# Minibinder variants against a Porphyromonas restriction enzyme domain protein

The target was the type I restriction enzyme R protein N-terminal domain-containing protein from Porphyromonas.

Target sequence: MKQGEGSDNTTGRGTIFDPLRQKYVALTPEERVRQVFVKFLMERMEYPMGLMANEYAIKVGRLEKRCDTVVFDRHLTPLMVIEYKAPHIALTQAVIDQVFRYNSVLRVPYIVITNGTQIGVFRVGYDGAPTEQLPHLPTYPSLLAL

Starting binder sequence: MLKVKGVVKEDEKGKIIYAKFPSKDGKPISAKDYFEFMDKIEWYAEKKGFEVLPLFEQINASR

Computed backbone of the complex, before any changes:
């Protein structure tokens, strides 16, 4: 949920090319964080471009939940959701809890939260199973082997 | 050569600059400062033929 956590549009100017959406998008502070992170995933962590989507809506019943970045497994099932915050937003426990509440209905195995300088990576538990924070972001092959 | 508000590191590959913004008492930097720092580091990396990658600080979460 990003309502009320806006980018400071007075400091973001121009556009940036988004290779996942294949178009230019507004270069807000949060968008800068997203584009940096997606580049890191592709170039260092082996995440395939064709298995990620930005601003992707996952349908849940009659509702759609818009996710900042969705990573898919090789069967095109959502595997990880990545939520971005602008760099001036601290990743407090309250922020982390809000991200989990927003995404809980999607039942994806992994959630990542980042503001460009901090990161949290979680293997999410459902139906009474515990959620585990991972010590670092897995590569895509490692993610599939889990 | 850069006025640093973060940490810039070269990797063992010699072509990567890791961008890390110091957290002052756990407080985030402004969005304006983030843009200015990223612009400067990306400009410098482009001149040197380096890539810029994030250097993240892991959060402590209770889940």
């Amino acid at each position: 949920m990003k309502q009320g956590e806006g980018s400071d549009n007075t400091t973001g100017r121009g556009t940036i090319f988004d290779p996942l959406r294949q178009k230019y998008v507004a270069l807000t502070p949060e968008e800068r964080v997203r584009q940096v992170f997606v580049k890191f995933l592709m170039e260092r962590m082996e995440y395939p471009m064709g298995l990620m989507a930005n601003e992707y809506a996952i349908k849940v019943g009659r509702l759609e939940k818009r996710c900042d970045t969705v990573v898919f497994d090789r069967h095109l099932t959502p595997l990880m959701v990545i939520e971005y915050k602008a760099p001036h937003i601290a990743l407090t426990q309250a922020v982390i809890d809000q991200v989990f509440r927003y995404n809980s209905v999607l039942r994806v195995p992994y959630i990542v939260i980042t503001n460009g300088t901090q990161i949290g990576v979680f293997r999410v538990g459902y139906d009474g199973a515990p959620t585990e924070q991972l010590p670092h972001l897995p590569t895509y092959p490692s993610l599939l082997a889990l | 050569m850069l006025k640093v508000k973060g940490v810039v590191k070269e990797d063992e590959k010699g072509k990567i600059i890791y961008a890390k913004f110091p957290s002052k008492d756990g407080k985030p930097i402004s969005a304006k400062d983030y843009f200015e720092f990223m612009d400067k580091i990306e400009w410098y990396a482009e001149k040197k033929g380096f890539e810029v990658l994030p250097l993240f600080e892991q959060i402590n979460a209770s889940r």

Every structure and ranking here reflects a computed view of the interface, and none was measured in a laboratory.

## The binder's first helix and its surroundings

The first variant paired the binder mutations K32T and Y34F, and it ranked worse than the starting design. Binder Y34 had rested against target R32, V33 and P87, while binder K32 had no consistent partner. The variant could not be placed reliably on the target, so the cost of losing the tyrosine hydroxyl remained unclear.

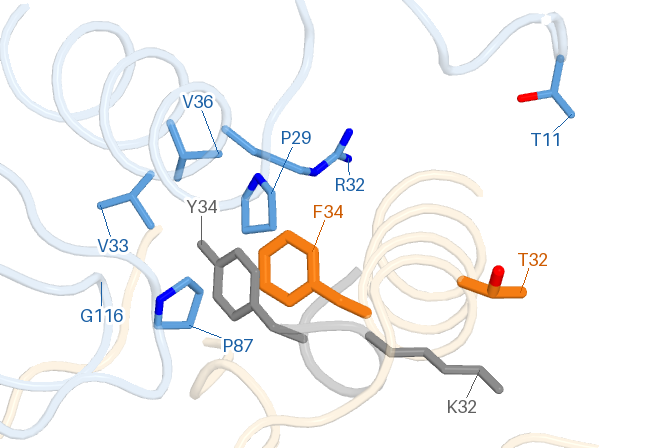
Binder Y34F and K32T, with old side chains in gray and new ones in orange, and target residues including R32, V33 and P87 in blue. Only one of the repeated predictions is pictured each time, with dashes for its possible hydrogen bonds; the description keeps to bonds found in a majority of the models.

Y18E with F35S also ranked worse. Binder Y18 had only grazed target R44, but binder F35 had covered target G12, L27, T28, P29 and R32. Serine could hardly cover the same surface, although with two mutations and an uncertain pose that explanation was tentative.

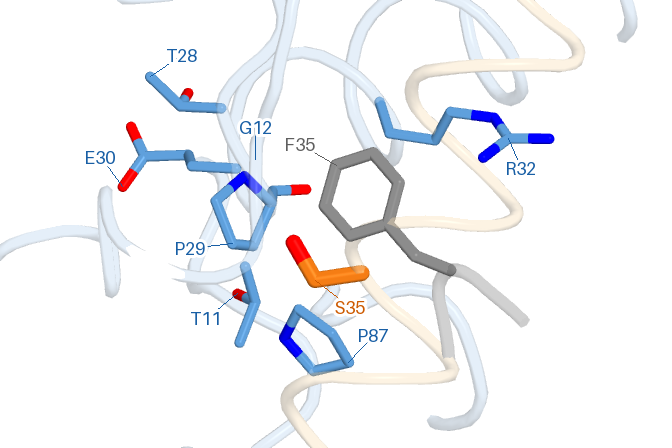
Binder F35S, overlaid on the incumbent's pose, near target G12, T28, P29 and R32.

Combining K32D, L53S and E57R gave a worse ranking. Binder L53 had lain against target F40 and R44, binder E57 had paired its backbone with those of target T117 and I119, and binder K32 had made no lasting contact. No dependable pose emerged, but a small polar serine may have been a poor partner for the ring of target F40.

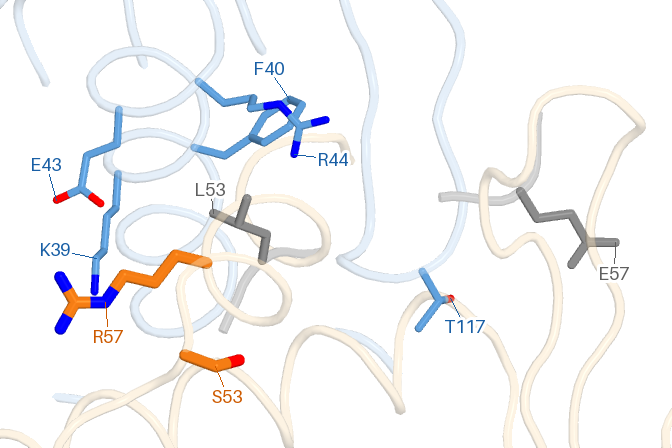
Binder E57R and L53S, superimposed on the incumbent's pose, with target F40, R44 and T117.

The variant carrying F21N, S30M and F35Q ranked below the incumbent. It removed the binder's rings at F21, next to target T117, and at F35, next to target P29 and R32; binder S30 had merely brushed target H88. Lost nonpolar contact was a possible cause, but the modelled complex was too uncertain to show it.

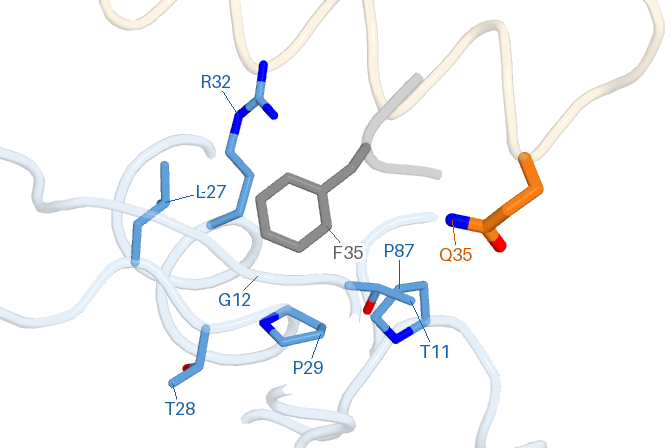
Binder F35Q, laid over the incumbent's pose, beside target L27, T28, P29 and R32.

Y34I together with D39W ranked worse. Both original binder residues had engaged target R32, the tyrosine by packing and the aspartate through a salt bridge. The new side chains could not be located with confidence, but neither offered a negative charge to the arginine.

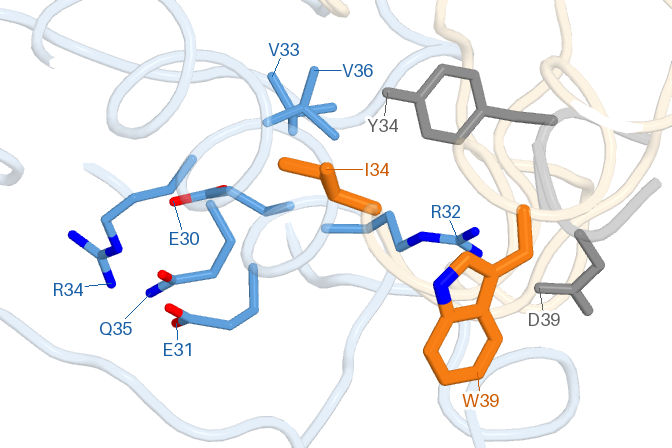
Binder Y34I and D39W, overlaid on the incumbent's pose, with target R32, V33 and V36.

P28N, M38E and L53Q in combination ranked worse, leaving the starting design as the incumbent. Binder P28 had touched target H88 and A90, binder M38 had met target R32 and V36, and binder L53 had met target F40 and R44. Making all these nonpolar side chains polar plausibly weakened the packing, though there was no trustworthy pose to inspect.

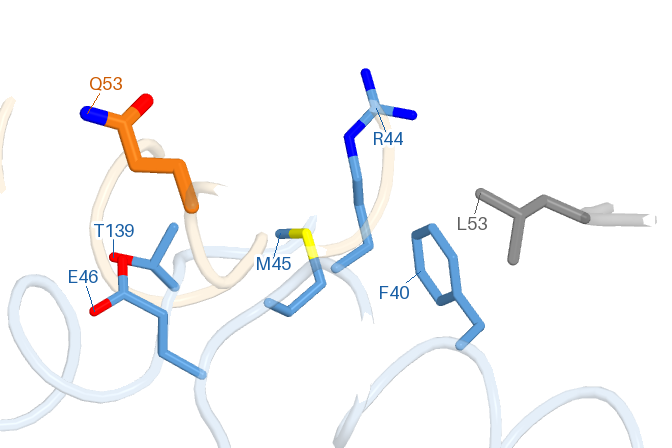
Binder L53Q, superimposed on the incumbent's pose, near target F40 and R44.

## The binder's third strand and the loop beside target T117

L53V alone ranked far better and became the incumbent. Valine kept leucine's partners, target F40 and R44. Elsewhere, binder I29 and Y34 gained contact with target T117, while binder A61 lost a backbone hydrogen bond to target Q133. Valine is shorter and branched at the beta carbon, a shape that suits strands, so it may have steadied the third strand or let the binder settle more closely.

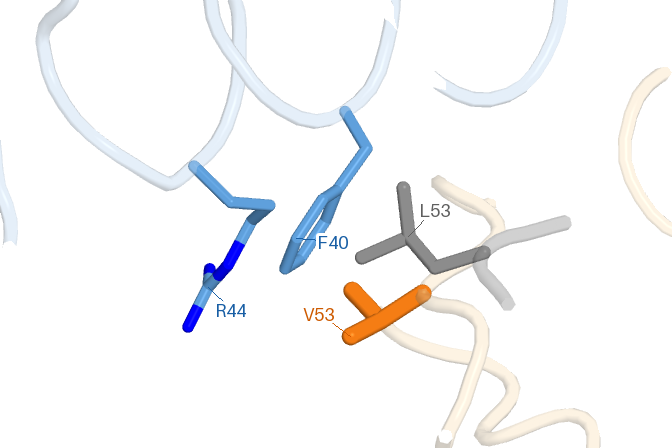
Binder L53V with target F40 and R44.

Adding G14K and F21P produced a better ranking, and both were carried forward. Binder position 14 had no regular target partner before or after, and proline retained phenylalanine's contact with target T117. Binder I29 shifted from target T117 to P87. Proline may have stiffened its loop usefully, but the contacts explained little, and neither mutation was tested alone.

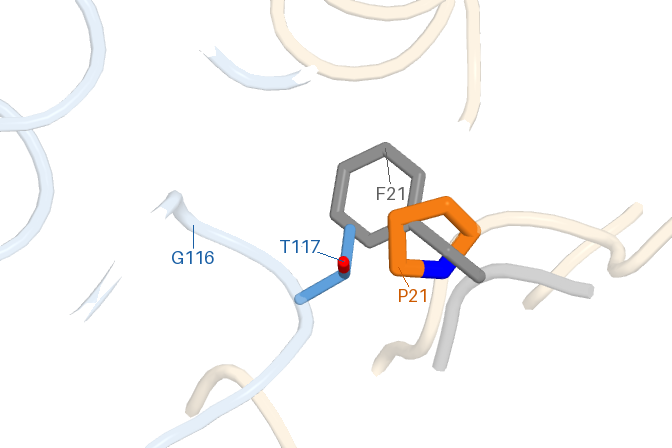
Binder F21P beside target G116 and T117.

## The binder's C-terminal tail

E57Q, I59S and A61T together ranked worse than the incumbent. The backbone hydrogen bonds from binder positions 57 and 59 survived, but serine gave up isoleucine's packing against target L91, I96, Q118, I119, G120 and F122, while adding a hydrogen bond to target Q133. Binder position 61 traded target F122 for Q93 and I96. The likeliest reading was that a new polar contact could not make up for vacating a hydrophobic pocket.

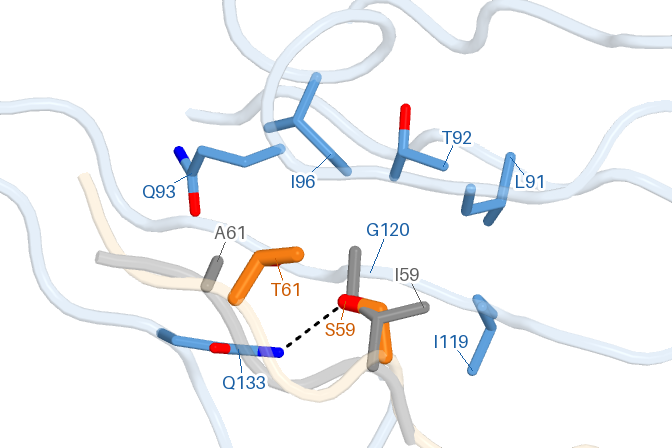
Binder I59S and A61T among target L91, Q93, I96, I119 and Q133.

## The surfaces around target R32 and R44

Y34D with M38Q ranked far worse. Binder Y34 had spanned target R32, V33, P87 and G116, whereas aspartate reached only R32. Glutamine at binder position 38 also met that arginine, abandoning methionine's contact with target V36, and binder I29 lost its backbone hydrogen bond with target H88. Polar contact with the arginine apparently could not replace coverage of the nonpolar surface beside it.

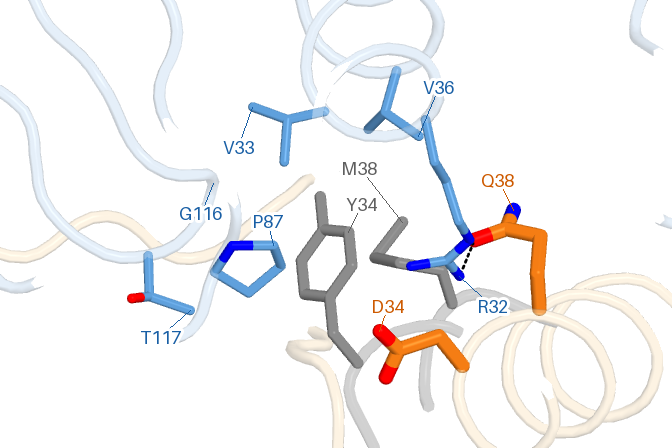
Binder Y34D and M38Q with target R32, V33, V36 and P87.

The single mutation F35W ranked far worse. Tryptophan kept phenylalanine's contacts with target L27, T28, P29 and R32 and extended to G12 and R13. However, binder I29 lost both its packing against target P87 and its backbone bond with target H88. The larger ring may have displaced the neighboring binder loop, so that touching more of the target locally came at a cost elsewhere.

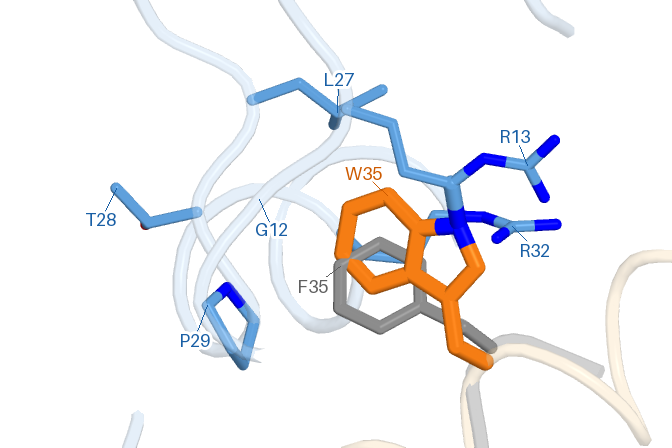
Binder F35W near target G12, R13, L27, T28, P29 and R32.

A variant with I16W, Y34W and R63S ranked worse. Both tryptophans kept their predecessors' partners, with binder W16 on target R44 and binder W34 additionally reaching target V36. Serine lost binder R63's salt bridge to target D97 and its packing against target F100 and F122, keeping only a glancing touch on T131. Binder I29 also let go of target P87 and H88, and binder V53 of target F40. Either the added bulk or the loosened tail could have been responsible.

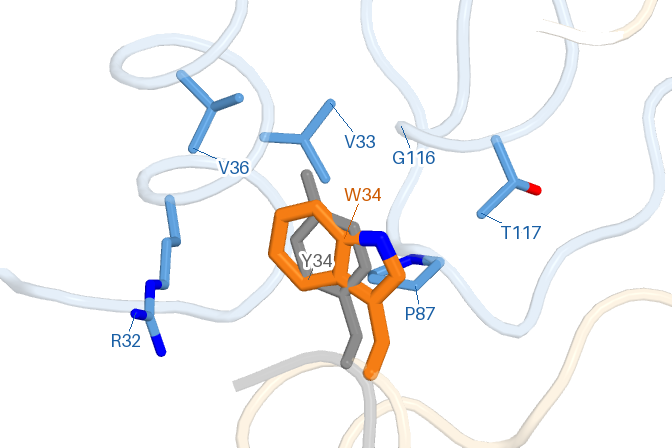
Binder Y34W against target R32, V33, V36, P87 and G116.

Y34F, F35E and D39K jointly ranked below the incumbent. Phenylalanine preserved the tyrosine's contacts and added target T117. Binder E35 exchanged broad packing for a salt bridge with target R32, while binder K39 lost the existing bridge and put a positive charge near that arginine. Charge reversal was a plausible cause, although binder R63 also lost its hold on target D97 and F100.

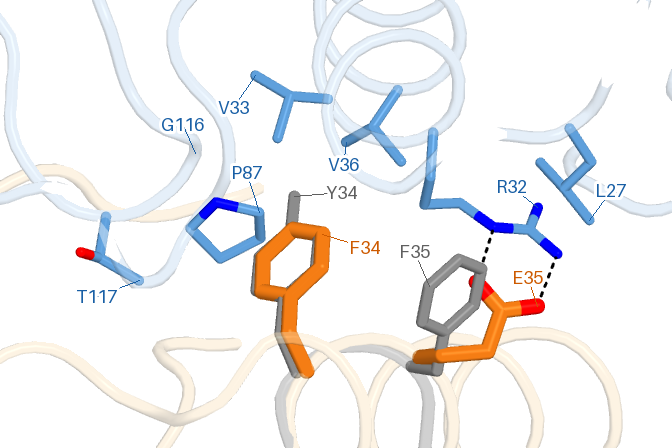
Binder Y34F and F35E with target L27, R32, V33, P87 and T117.

F35D, M38Y and E51T jointly ranked better, and all three entered the incumbent. Binder D35 gave up target L27, T28 and P29 but engaged target R32 through packing, a salt bridge and a hydrogen bond involving the backbone. Binder Y38 kept methionine's contact with target V36 and added its own backbone hydrogen bond to target R32.

On the third strand, binder E51 had formed a salt bridge with target R44 while sitting near the like charge of target E43; threonine lay against both. The gain could have come from fuller engagement of target R32, from relief of that repulsion, or from both. In this combination, binder position 35 did not need an aromatic ring.

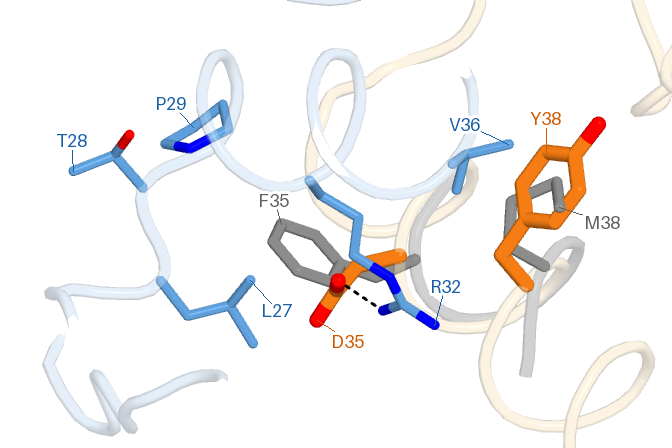
Binder F35D and M38Y near target P29, R32 and V36.

T51N on its own ranked worse. Where threonine had sat against target E43 and R44, asparagine scarcely reached either. Both side chains are neutral, so avoiding repulsion was evidently not the whole requirement. Threonine's methyl group and preference for strands probably suited the position better.

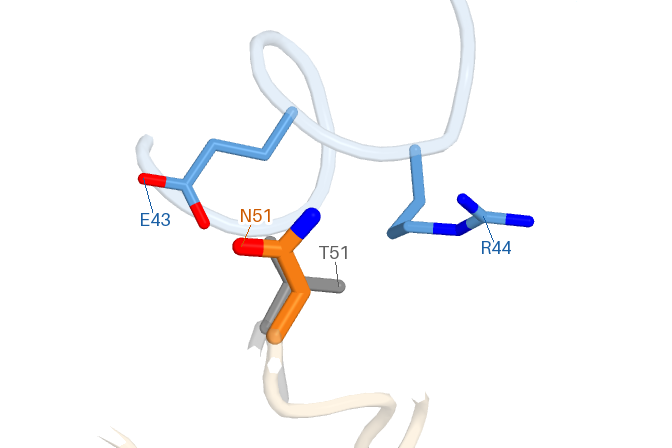
Binder T51N beside target E43 and R44.

With Y34L and D39E, the ranking was far worse. Leucine held on to target P87 and G116 but lost R32 and V33, and glutamate made no stable contact where aspartate had bridged to target R32. The backbone hydrogen bonds linking binder D35 and Y38 to that arginine disappeared too, as did the salt bridge from binder E42. This suggested an interdependent network that needed the right geometry as well as negative charge.

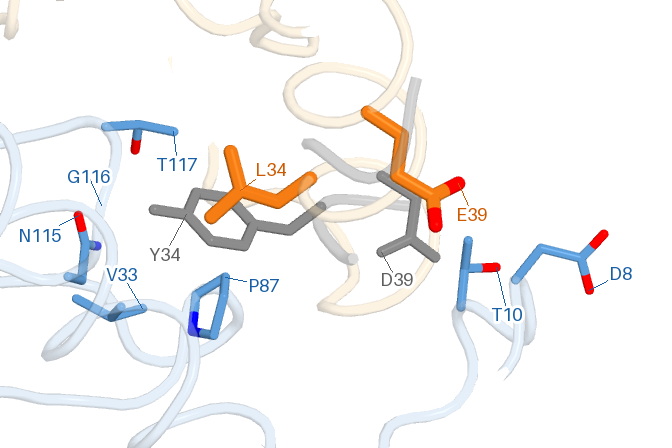
Binder Y34L and D39E with target V33, P87, G116 and T117.

## The contacts at target H88 and D97

P28V paired with R63V ranked far worse. Binder P28 had nestled against target H88 and A90, while binder R63 had combined a salt bridge to target D97 with packing along target F100, F122 and T131. Valine has neither proline's backbone constraint nor arginine's reach and charge. Either loss might have mattered, and the variant gave no reliable pose to help separate them.

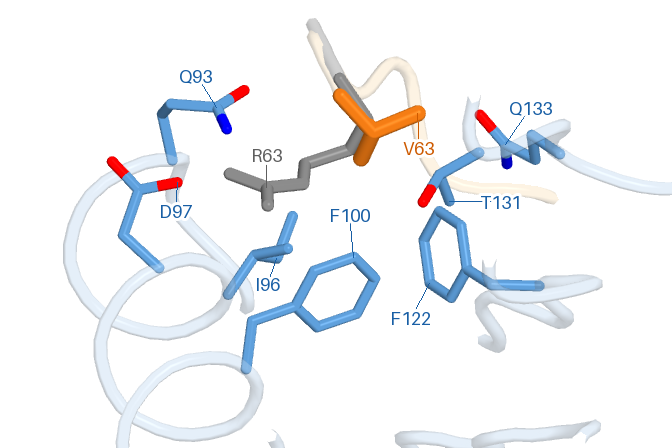
Binder R63V near target D97, F100, F122 and T131.

## The whole interface

The best design overall carried G14K, F21P, F35D, M38Y, E51T and L53V. It ranked far better than the starting design, and its interface was predicted with confidence.

Final binder sequence: MLKVKGVVKEDEKKKIIYAKPPSKDGKPISAKDYDEFYDKIEWYAEKKGFTVVPLFEQINASR

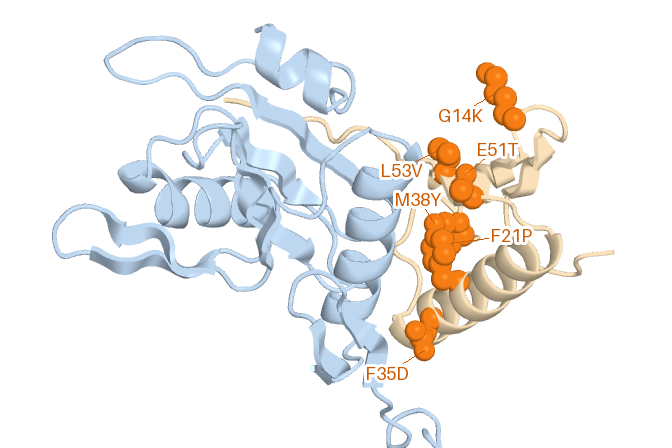
The final complex, with the target in pale blue, the binder in pale orange and side chains that differ from the start as orange spheres.

The predictions favored a helix that surrounded target R32 with acidic and aromatic side chains. Binder D35, D39 and E42 supplied salt bridges, while binder Y34 and Y38 covered the nearby nonpolar surface of target V33, V36 and P87. Every variant that replaced binder Y34 or D39 ranked worse, although each carried other mutations too. At binder position 35, aspartate was favored in the company of M38Y and E51T, and tryptophan was the clearest residue to avoid.

Opposite target F40, E43 and R44, the predictions favored compact, beta-branched strand residues. Single mutations supported both choices: valine over leucine at binder position 53 and threonine over asparagine at position 51.

Along the tail, the favored design paired the binder backbone with target T117 and I119, laid binder F56 against target F37, and placed hydrophobic binder I59 among target L91, I96 and F122. It ended in the long, positive side chain of binder R63 beside target D97. Evidence from combined mutations argued against shortening binder I59 or R63, or replacing binder P28. The backbone bond from binder I29 to target H88 also seemed worth preserving: both variants that put tryptophan at binder position 34 or 35 lost it and ranked worse, despite their wider local contact.